The target was the flagellar protein FliT from Bacillaceae.

Target sequence: MTKYTAIYKGTQELHAHLSKPMPTDDTRDTYIETVTDMLAAREELLVGVEPPSNDDEEVVAKEIVEMNKVIQMKLKIFQGIIQQDINKLKHRKKSGQKYENPYDGPTTDGIFFDSKK

Starting nanobody, numbered sequentially along the chain: EVQLVESGGGVVQPGRSLRLSCAASGFTISDYGMHWVRQAPGKGLEWIGWIESDGSTDYNPSLKSLVTISRDDSTNTLYLQMNSLRAEDTAIYYCAKGVMLGLYPLILYWGKGTLVTVSS

This is the structural model for those sequences.
Amino acid sequence: MTKYTAIYKGTQELHAHLSKPMPTDDTRDTYIETVTDMLAAREELLVGVEPPSNDDEEVVAKEIVEMNKVIQMKLKIFQGIIQQDINKLKHRKKSGQKYENPYDGPTTDGIFFDSKK
Amino acid sequence: EVQLVESGGGVVQPGRSLRLSCAASGFTISDYGMHWVRQAPGKGLEWIGWIESDGSTDYNPSLKSLVTISRDDSTNTLYLQMNSLRAEDTAIYYCAKGVMLGLYPLILYWGKGTLVTVSS
């Protein structure tokens, strides 16, 4: 019971967050970070989840799945971009802070050339 | 980062068999339920089946005799074997990471898909 309530709340919050358009300004990183945190928190709740044990949990499971269809549609649209941005936020391994390497930050992406190189 | 990359799609003749692969990275597929789903042109998503962390499988009853899901944990790869392909099997096929909430598949992440076209 408690696990299904927590999963529902996490799904509802994620659904509501993704109903807002992804920003195009400097708040975009915060938007992506929030998605990342909500996804991680929900995955922790899903570890070892058992089938619904009563009719109330069955109703909640159906509602979770319906909200999740919308969530997945939005995430699929941003799949590559969101995953790349999530990875950057978690690692920052060459964020180019002050000492900027003028090239080679993402050498594996050499095909996308922002120009200078 | 989590990635699921499907491959093995293409144009095949009716009656033939085809095996799709899904290479996973960023997580260990045996820790999750892994699903195959498909979307035919103009239709909604259709669940094909899943393999649980313990290796048990379950399938959409309408497809059960035509498909087999398997997993190679040493290469972190999911497979879908499809037999006796028909024109109605034309679809984009996705592998997906998820769980089951009883009878309801909850998909957490899915790949970019691979197109299978069954046509003479």

All structures and outcomes here were computed, and none was measured in a laboratory.

Step 1 made Leu103→Glu in the binder's CDR3 loop, where the leucine had no consistent contact with the target. The mutation yielded a binder predicted to grip more firmly than the starting design, and it became the current lead. The glutamate only grazed target Lys116. Opposite charges may have helped, but so faint a contact did little to explain the gain.

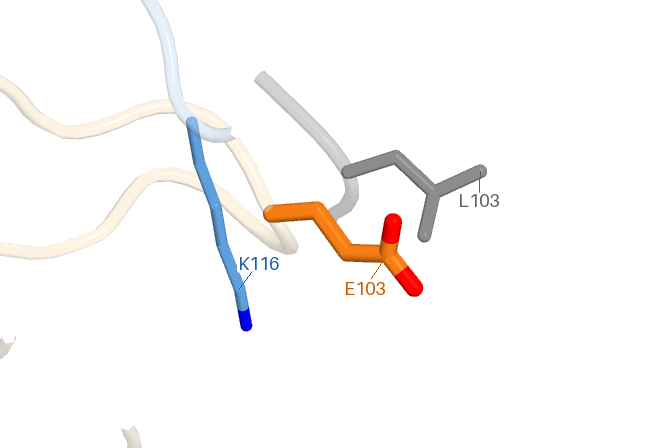
Leu103→Glu near target Lys116, with the old side chain in gray, the new one in orange and the target in blue. In every panel, a dashed line is a polar contact in that particular model; the description keeps to bonds found in a majority of the models.

Step 2 paired Tyr59→Asp in CDR2 with Leu106→Gly in CDR3. Tyr59 had no lasting partner, whereas Leu106 lay against target Leu46, Ile64, Val65 and Asn68. Predicted affinity fell sharply below that of the current lead, and the variant could not be placed reliably on the target. Stripping a side chain from this largely nonpolar patch was the likelier cause, though the mutations were not tested separately.

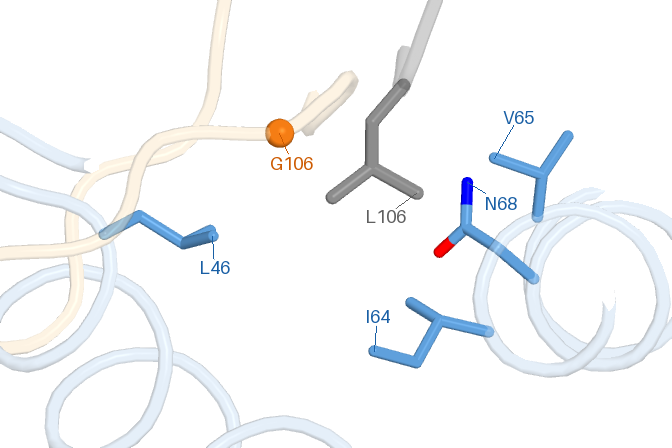
Leu106→Gly, laid onto the earlier pose, with target Leu46, Ile64, Val65 and Asn68.

Step 3 tried Leu108→His in CDR3. The leucine rested on target Glu43 and Leu46, and its backbone formed a hydrogen bond with target Gln72. Computed affinity was greatly diminished versus the current lead, and no dependable binding pose emerged. A flat, polar ring probably could not replace the fit of a branched hydrocarbon against Leu46.

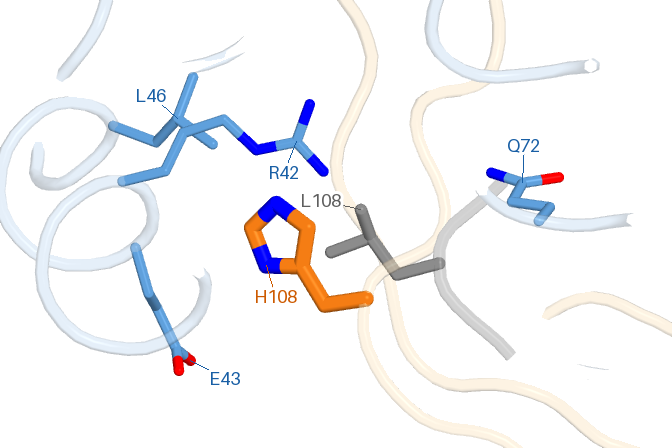
Leu108→His beside target Arg42, Glu43, Leu46 and Gln72.

Step 4 made Asp54→Gly at a CDR2 position that did not engage the target. With this mutation, predicted binding stayed about flat, and the current lead was kept. The glycine found no partner either, which suggested that this side chain mattered little to the interface.

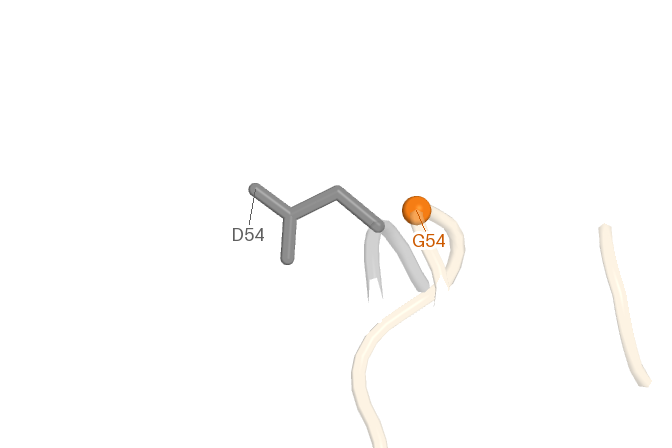
Asp54→Gly, with no target residue close enough to be drawn.

Step 5 introduced Tyr104→Arg in CDR3. The tyrosine hydrogen-bonded to target Glu58 and leaned on both that residue and Lys62. The mutation produced far looser modelled binding than the current lead. The pose shifted, leaving the arginine against target Glu43, Leu46 and Val47 with a hydrogen bond to the Glu43 backbone, while binder Val99 lost its contact with Leu46. The original site apparently suited an aromatic ring better than a flexible positive side chain, which Lys62 may have repelled.

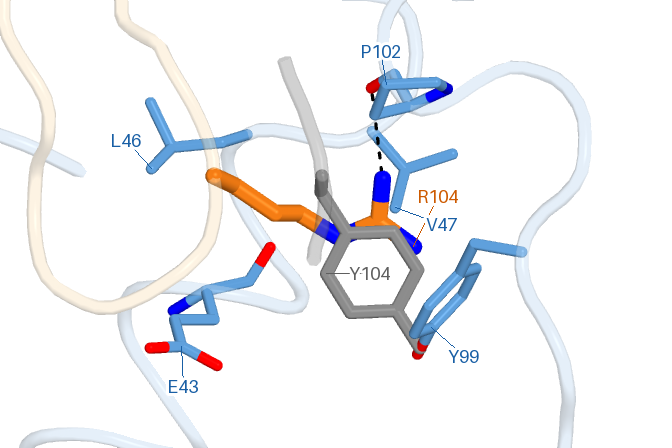
Tyr104→Arg, with the old binder laid onto the new pose, near target Glu43, Leu46, Val47, Tyr99 and Pro102.

Step 6 combined Tyr32→Asn in CDR1, Asp58→Glu in CDR2 and Met100→Phe in CDR3. Tyr32 brushed target Glu43, Met100 brushed target Val49, and Asp58 had no regular contact. The resulting binder was predicted to grip less firmly than the current lead. Neither Asn32 nor the binder's Glu58 engaged the target, Phe100 still only skimmed Val49, and binder Tyr109 gained packing and a hydrogen bond with Glu43. These contacts did not explain the decline.

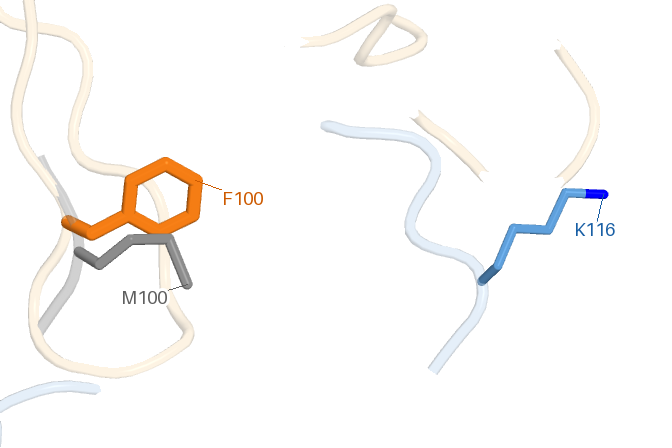
Met100→Phe, shown with target Lys116.

Step 7 tested Leu101→Arg in CDR3, where the leucine nestled among target Tyr4, Val49, Ala61 and Ile64. The variant's predicted affinity decreased steeply from that of the current lead, and its position on the target became uncertain. This hydrophobic pocket probably had no way to compensate for burying a long, charged side chain.

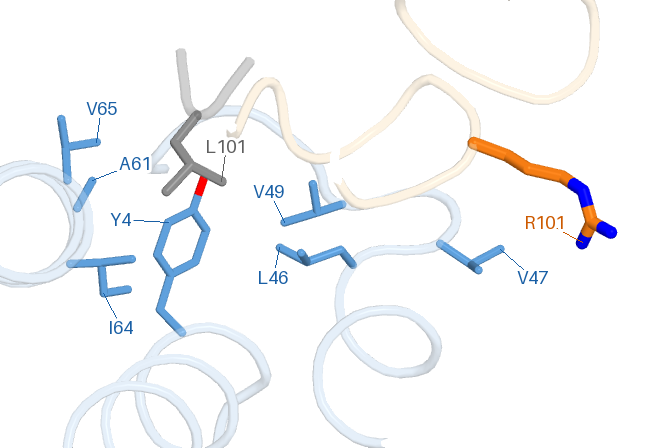
Leu101→Arg, laid onto the earlier pose, among target residues including Tyr4, Val49, Ala61 and Ile64.

Step 8 brought together Asp31→Ser in CDR1, Glu52→Ser in CDR2 and Tyr109→Asp in CDR3. Of the old residues, only Tyr109 reached the target, lightly touching Gln72. Computed affinity improved, and all three mutations entered the current lead. Neither serine made a stable contact, and Asp109 sat near the like charge of target Glu43, normally a liability. Elsewhere, binder Tyr32 gained a hydrogen bond to Glu43, and framework Leu45 and Trp47 settled against target Pro106 and Phe113, respectively. The benefit may have been indirect and could not be assigned to one mutation.

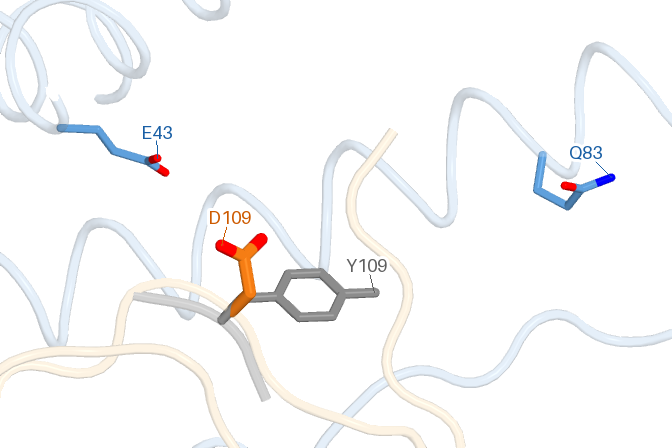
Tyr109→Asp with target Glu43 and Gln83.

Step 9 made Pro105→Asn in CDR3, where the proline lay against target Phe113 and Ser115. Predicted binding went down relative to the current lead. The asparagine merely grazed target Val65. Binder Tyr104 picked up target Ala61, but binder Leu45 and Trp47 lost their respective contacts with target Ile111 and Lys116, and binder Asp58 lost a salt bridge to Lys116. Proline's rigid ring may have both supplied a packing surface and held the loop in shape.

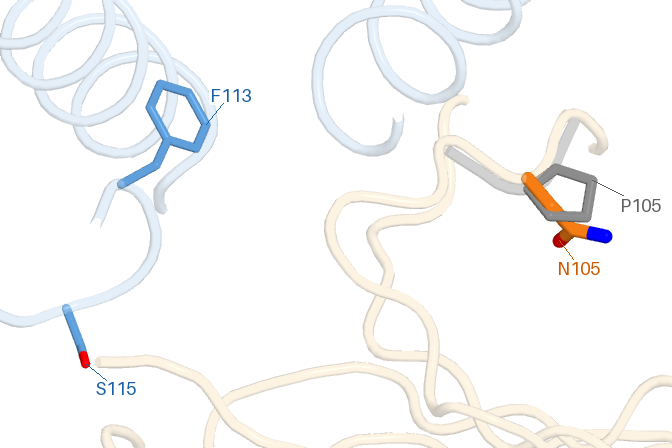
Pro105→Asn beside target Phe113 and Ser115.

Step 10 coupled Ser31→Thr with Pro105→Gln. The serine had no settled contact, and the proline rested on target Phe113 and Ser115. The pair produced looser predicted binding than the current lead. Thr31 remained unengaged and Gln105 just reached target Val65. Binder Leu45 came away from target Pro106 and Gly110, and the Asp58 salt bridge was lost again. The resemblance to step 9 pointed to removal of the proline, although a threonine effect was not excluded.

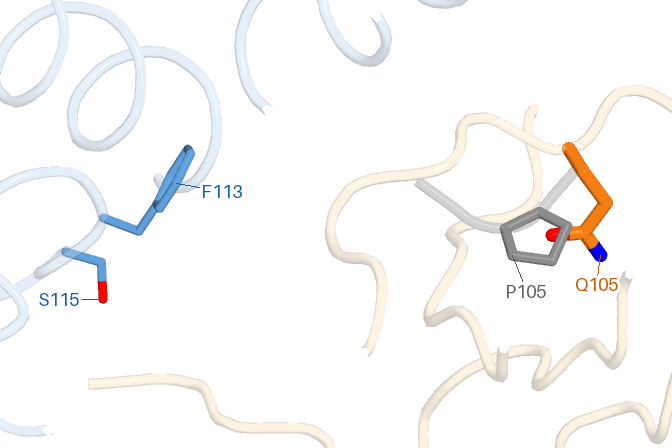
Pro105→Gln beside target Phe113 and Ser115.

Step 11 tried Leu108→Tyr, replacing the leucine that touched target Glu43 and Leu46 and bonded through its backbone to Gln72. This yielded a binder expected to grip far less firmly than the current lead. The tyrosine still met Glu43 and Leu46, but the backbone hydrogen bond disappeared, as did a contact between framework Tyr94 and target Gly105. The larger ring may have pushed the backbone out of position.

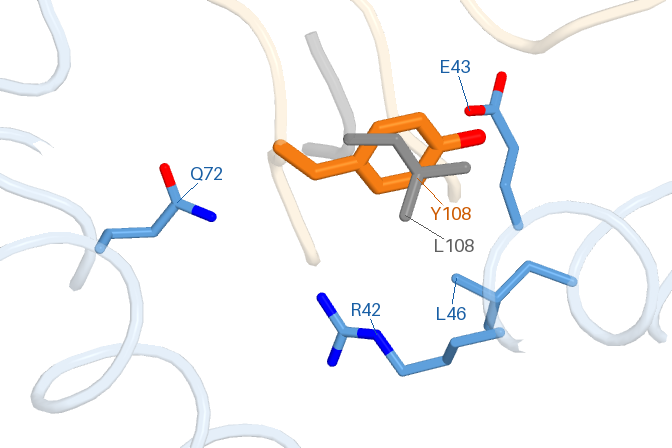
Leu108→Tyr with target Arg42, Glu43, Leu46 and Gln72.

Step 12 changed CDR3 with Val99→Ile, Met100→Glu and Leu108→Glu. Val99 sat on target Leu46 and Val49, Met100 skimmed Val49, and Leu108 held target Glu43, Leu46 and Gln72. Modelled affinity dropped far below that of the current lead, with no trustworthy pose. Placing a negative charge beside Glu43 and nonpolar Leu46 made Glu108 the main suspect, but its effect was not isolated.

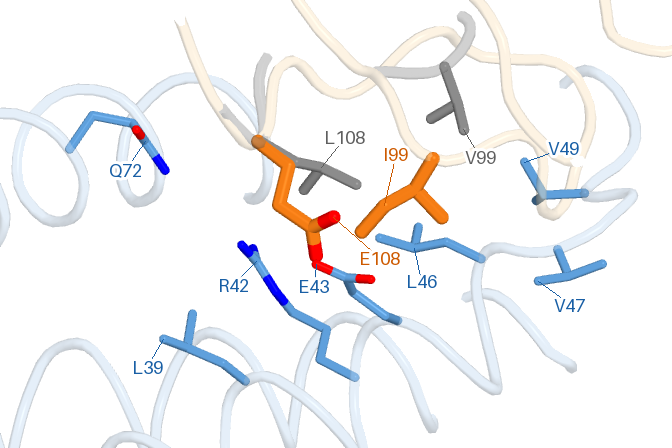
Leu108→Glu and Val99→Ile, laid onto the earlier pose, with target residues including Glu43, Leu46, Val49 and Gln72.

Step 13 made Leu101→Ile, where the leucine contacted target Tyr4, Val49, Ala61 and Ile64. Predicted affinity was greatly diminished versus the current lead. The isoleucine kept Tyr4 and Ala61 but no longer reached Val49 or Ile64. Binder Pro61, Tyr94 and Val99 also lost contact with target Lys117, Gly105 and Val49, respectively. Because isoleucine matches leucine in size but branches nearer the backbone, the pocket appeared to select for shape as well as hydrophobicity.

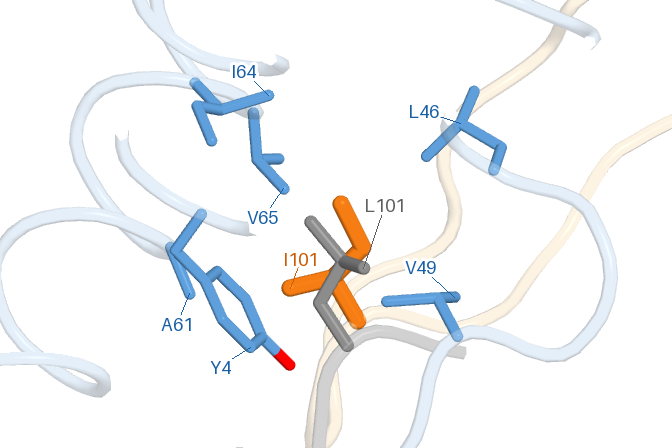
Leu101→Ile among target Tyr4, Leu46, Val49, Ala61, Ile64 and Val65.

Step 14 combined Leu101→Val, Gly102→Phe and Leu108→Thr in CDR3. Leu101 filled its pocket, Gly102 lightly touched target Tyr4, Pro51 and Pro52, and Leu108 lay on target Glu43 and Leu46. Computed binding went down sharply from the current lead, and no convincing complex was found. Shorter, beta-branched residues probably underfilled both leucine sites, and the phenylalanine may have crowded its neighbours. Their separate costs remained unknown.

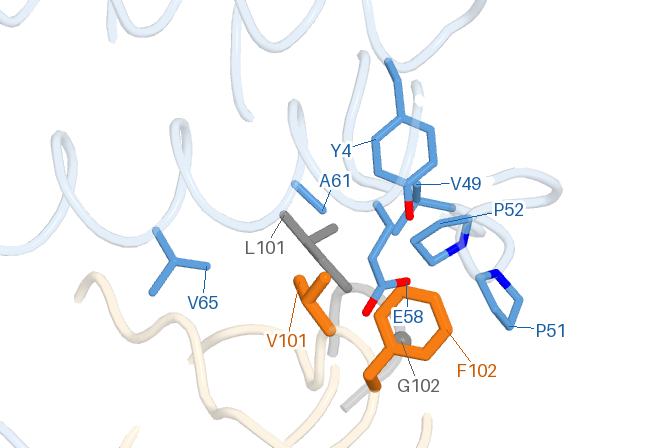
Leu101→Val and Gly102→Phe, laid onto the earlier pose, with target residues including Tyr4, Val49, Pro51, Pro52 and Ala61.

Step 15 paired Tyr32→Val with Val99→Phe. Tyr32 hydrogen-bonded to target Glu43, and Val99 rested on target Leu46 and Val49. The mutations produced tighter predicted binding, and both joined the current lead. Val32 only brushed Glu43 and binder Pro61 lost target Lys117, but Phe99 spread across target Glu43, Leu46, Val47 and Val49. The ring's broader coverage plausibly outweighed the lost hydrogen bond, although neither mutation was tried alone.

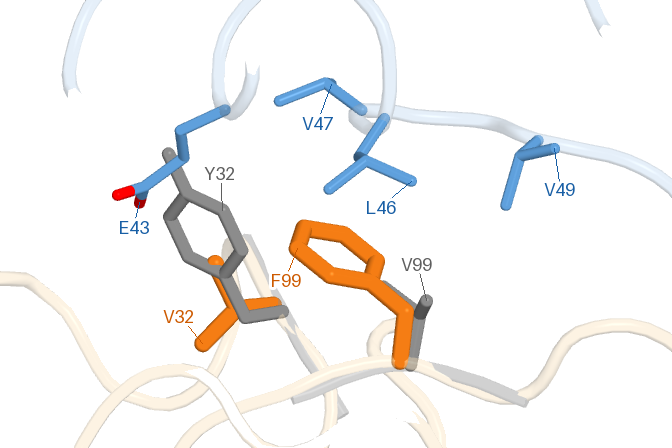
Val99→Phe and Tyr32→Val with target Glu43, Leu46, Val47 and Val49.

Step 16 introduced Phe99→Pro, Glu103→Arg and Pro105→Ala. Phe99 covered the patch just described, while by now Glu103 had no regular partner and Pro105 only grazed target Val65. The variant's predicted affinity decreased from that of the current lead. In a shifted pose, Pro99 retained only target Leu46 and Val49, and Ala105 still grazed Val65. Arg103 formed a salt bridge with target Glu58, and binder Tyr104 gained target Ala61. These additions apparently failed to offset reduced packing or an altered loop shape.

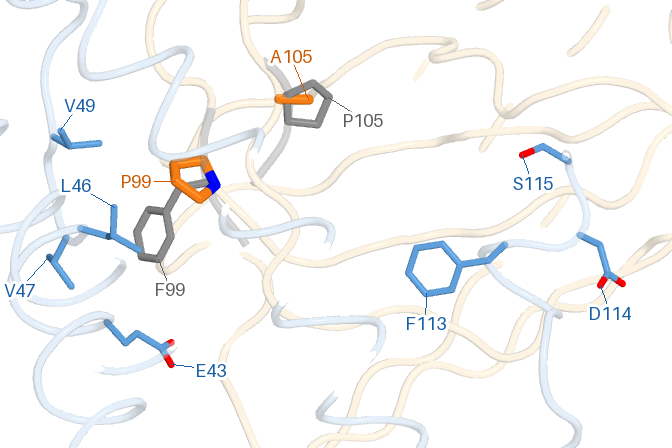
Phe99→Pro and Pro105→Ala with target residues including Glu43, Leu46, Val47, Val49, Phe113 and Ser115.

Step 17 made Lys97→His and Leu108→Lys in CDR3. Lys97 formed a salt bridge with target Glu43, and Leu108 engaged target Glu43, Leu46 and Gln72. Expected affinity was severely diminished versus the current lead. His97 scarcely reached Glu43. Lys108 took over the salt bridge but lacked the Leu46 packing and the Gln72 hydrogen bond, and binder Leu106 lost target Val65. Relocating the charge pair seemed a poor substitute for the leucine's fit, though either mutation could have contributed.

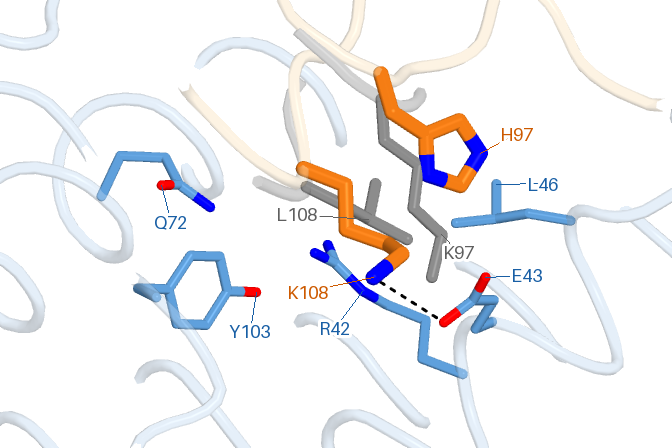
Leu108→Lys and Lys97→His with target Arg42, Glu43, Leu46, Gln72 and Tyr103.

Step 18 combined Leu101→Phe, Gly102→Phe and Leu106→Gln. Leu101 occupied the pocket by target Tyr4, Gly102 skimmed its rim, and Leu106 lay on target Leu46, Ile64, Val65 and Asn68. Predicted binding fell far below that of the current lead, and the pose was left unresolved. The added rings may have overfilled the pocket region while glutamine brought a polar group onto a nonpolar surface, but these effects could not be separated.

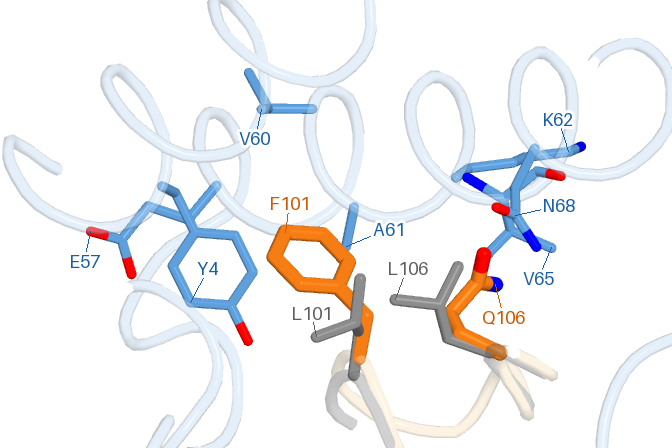
Leu101→Phe and Leu106→Gln, laid onto the earlier pose, with target residues including Tyr4, Ala61, Lys62, Val65 and Asn68.

The best design overall came from step 15 and was predicted to bind far better than the start. It carried Asp31→Ser, Tyr32→Val, Glu52→Ser, Val99→Phe, Leu103→Glu and Tyr109→Asp, and its interface was modelled with confidence.

Final sequence: EVQLVESGGGVVQPGRSLRLSCAASGFTISSVGMHWVRQAPGKGLEWIGWISSDGSTDYNPSLKSLVTISRDDSTNTLYLQMNSLRAEDTAIYYCAKGFMLGEYPLILDWGKGTLVTVSS

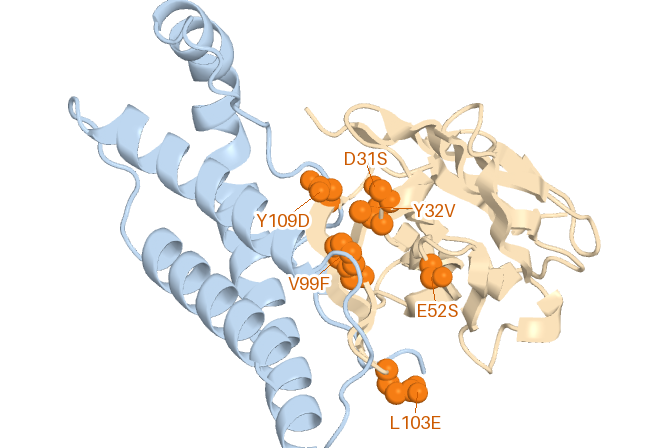
The whole final complex, with the target in pale blue, the binder in pale orange and side chains that differ from the start as orange spheres.

The predictions favored a CDR3 that laid closely fitting hydrophobic side chains across the target's helices and adjoining loop. Three binder leucines formed the core: Leu101 among target Tyr4, Val49, Ala61 and Ile64; Leu106 on Leu46, Ile64, Val65 and Asn68; and Leu108 on Glu43 and Leu46. Every variant that replaced one fared far worse, though position 106 was never changed alone. Beside them, the preferred binder had tyrosine at 104 against target Lys62 and Val65, proline at 105 and, on evidence from combined mutations, a broad aromatic side chain at 99.

Around this core, binder Lys97 paired with target Glu43, the backbones of Ile107 and Leu108 hydrogen-bonded to target Asn68 and Gln72, respectively, and framework Trp110 rested on target Tyr103, Gly105 and Pro106. The predictions argued against charge, polarity, extra bulk or altered branching at the leucine sites, and more tentatively against a large residue in place of Gly102. They also disfavored variants that gained a salt bridge while giving up nonpolar packing.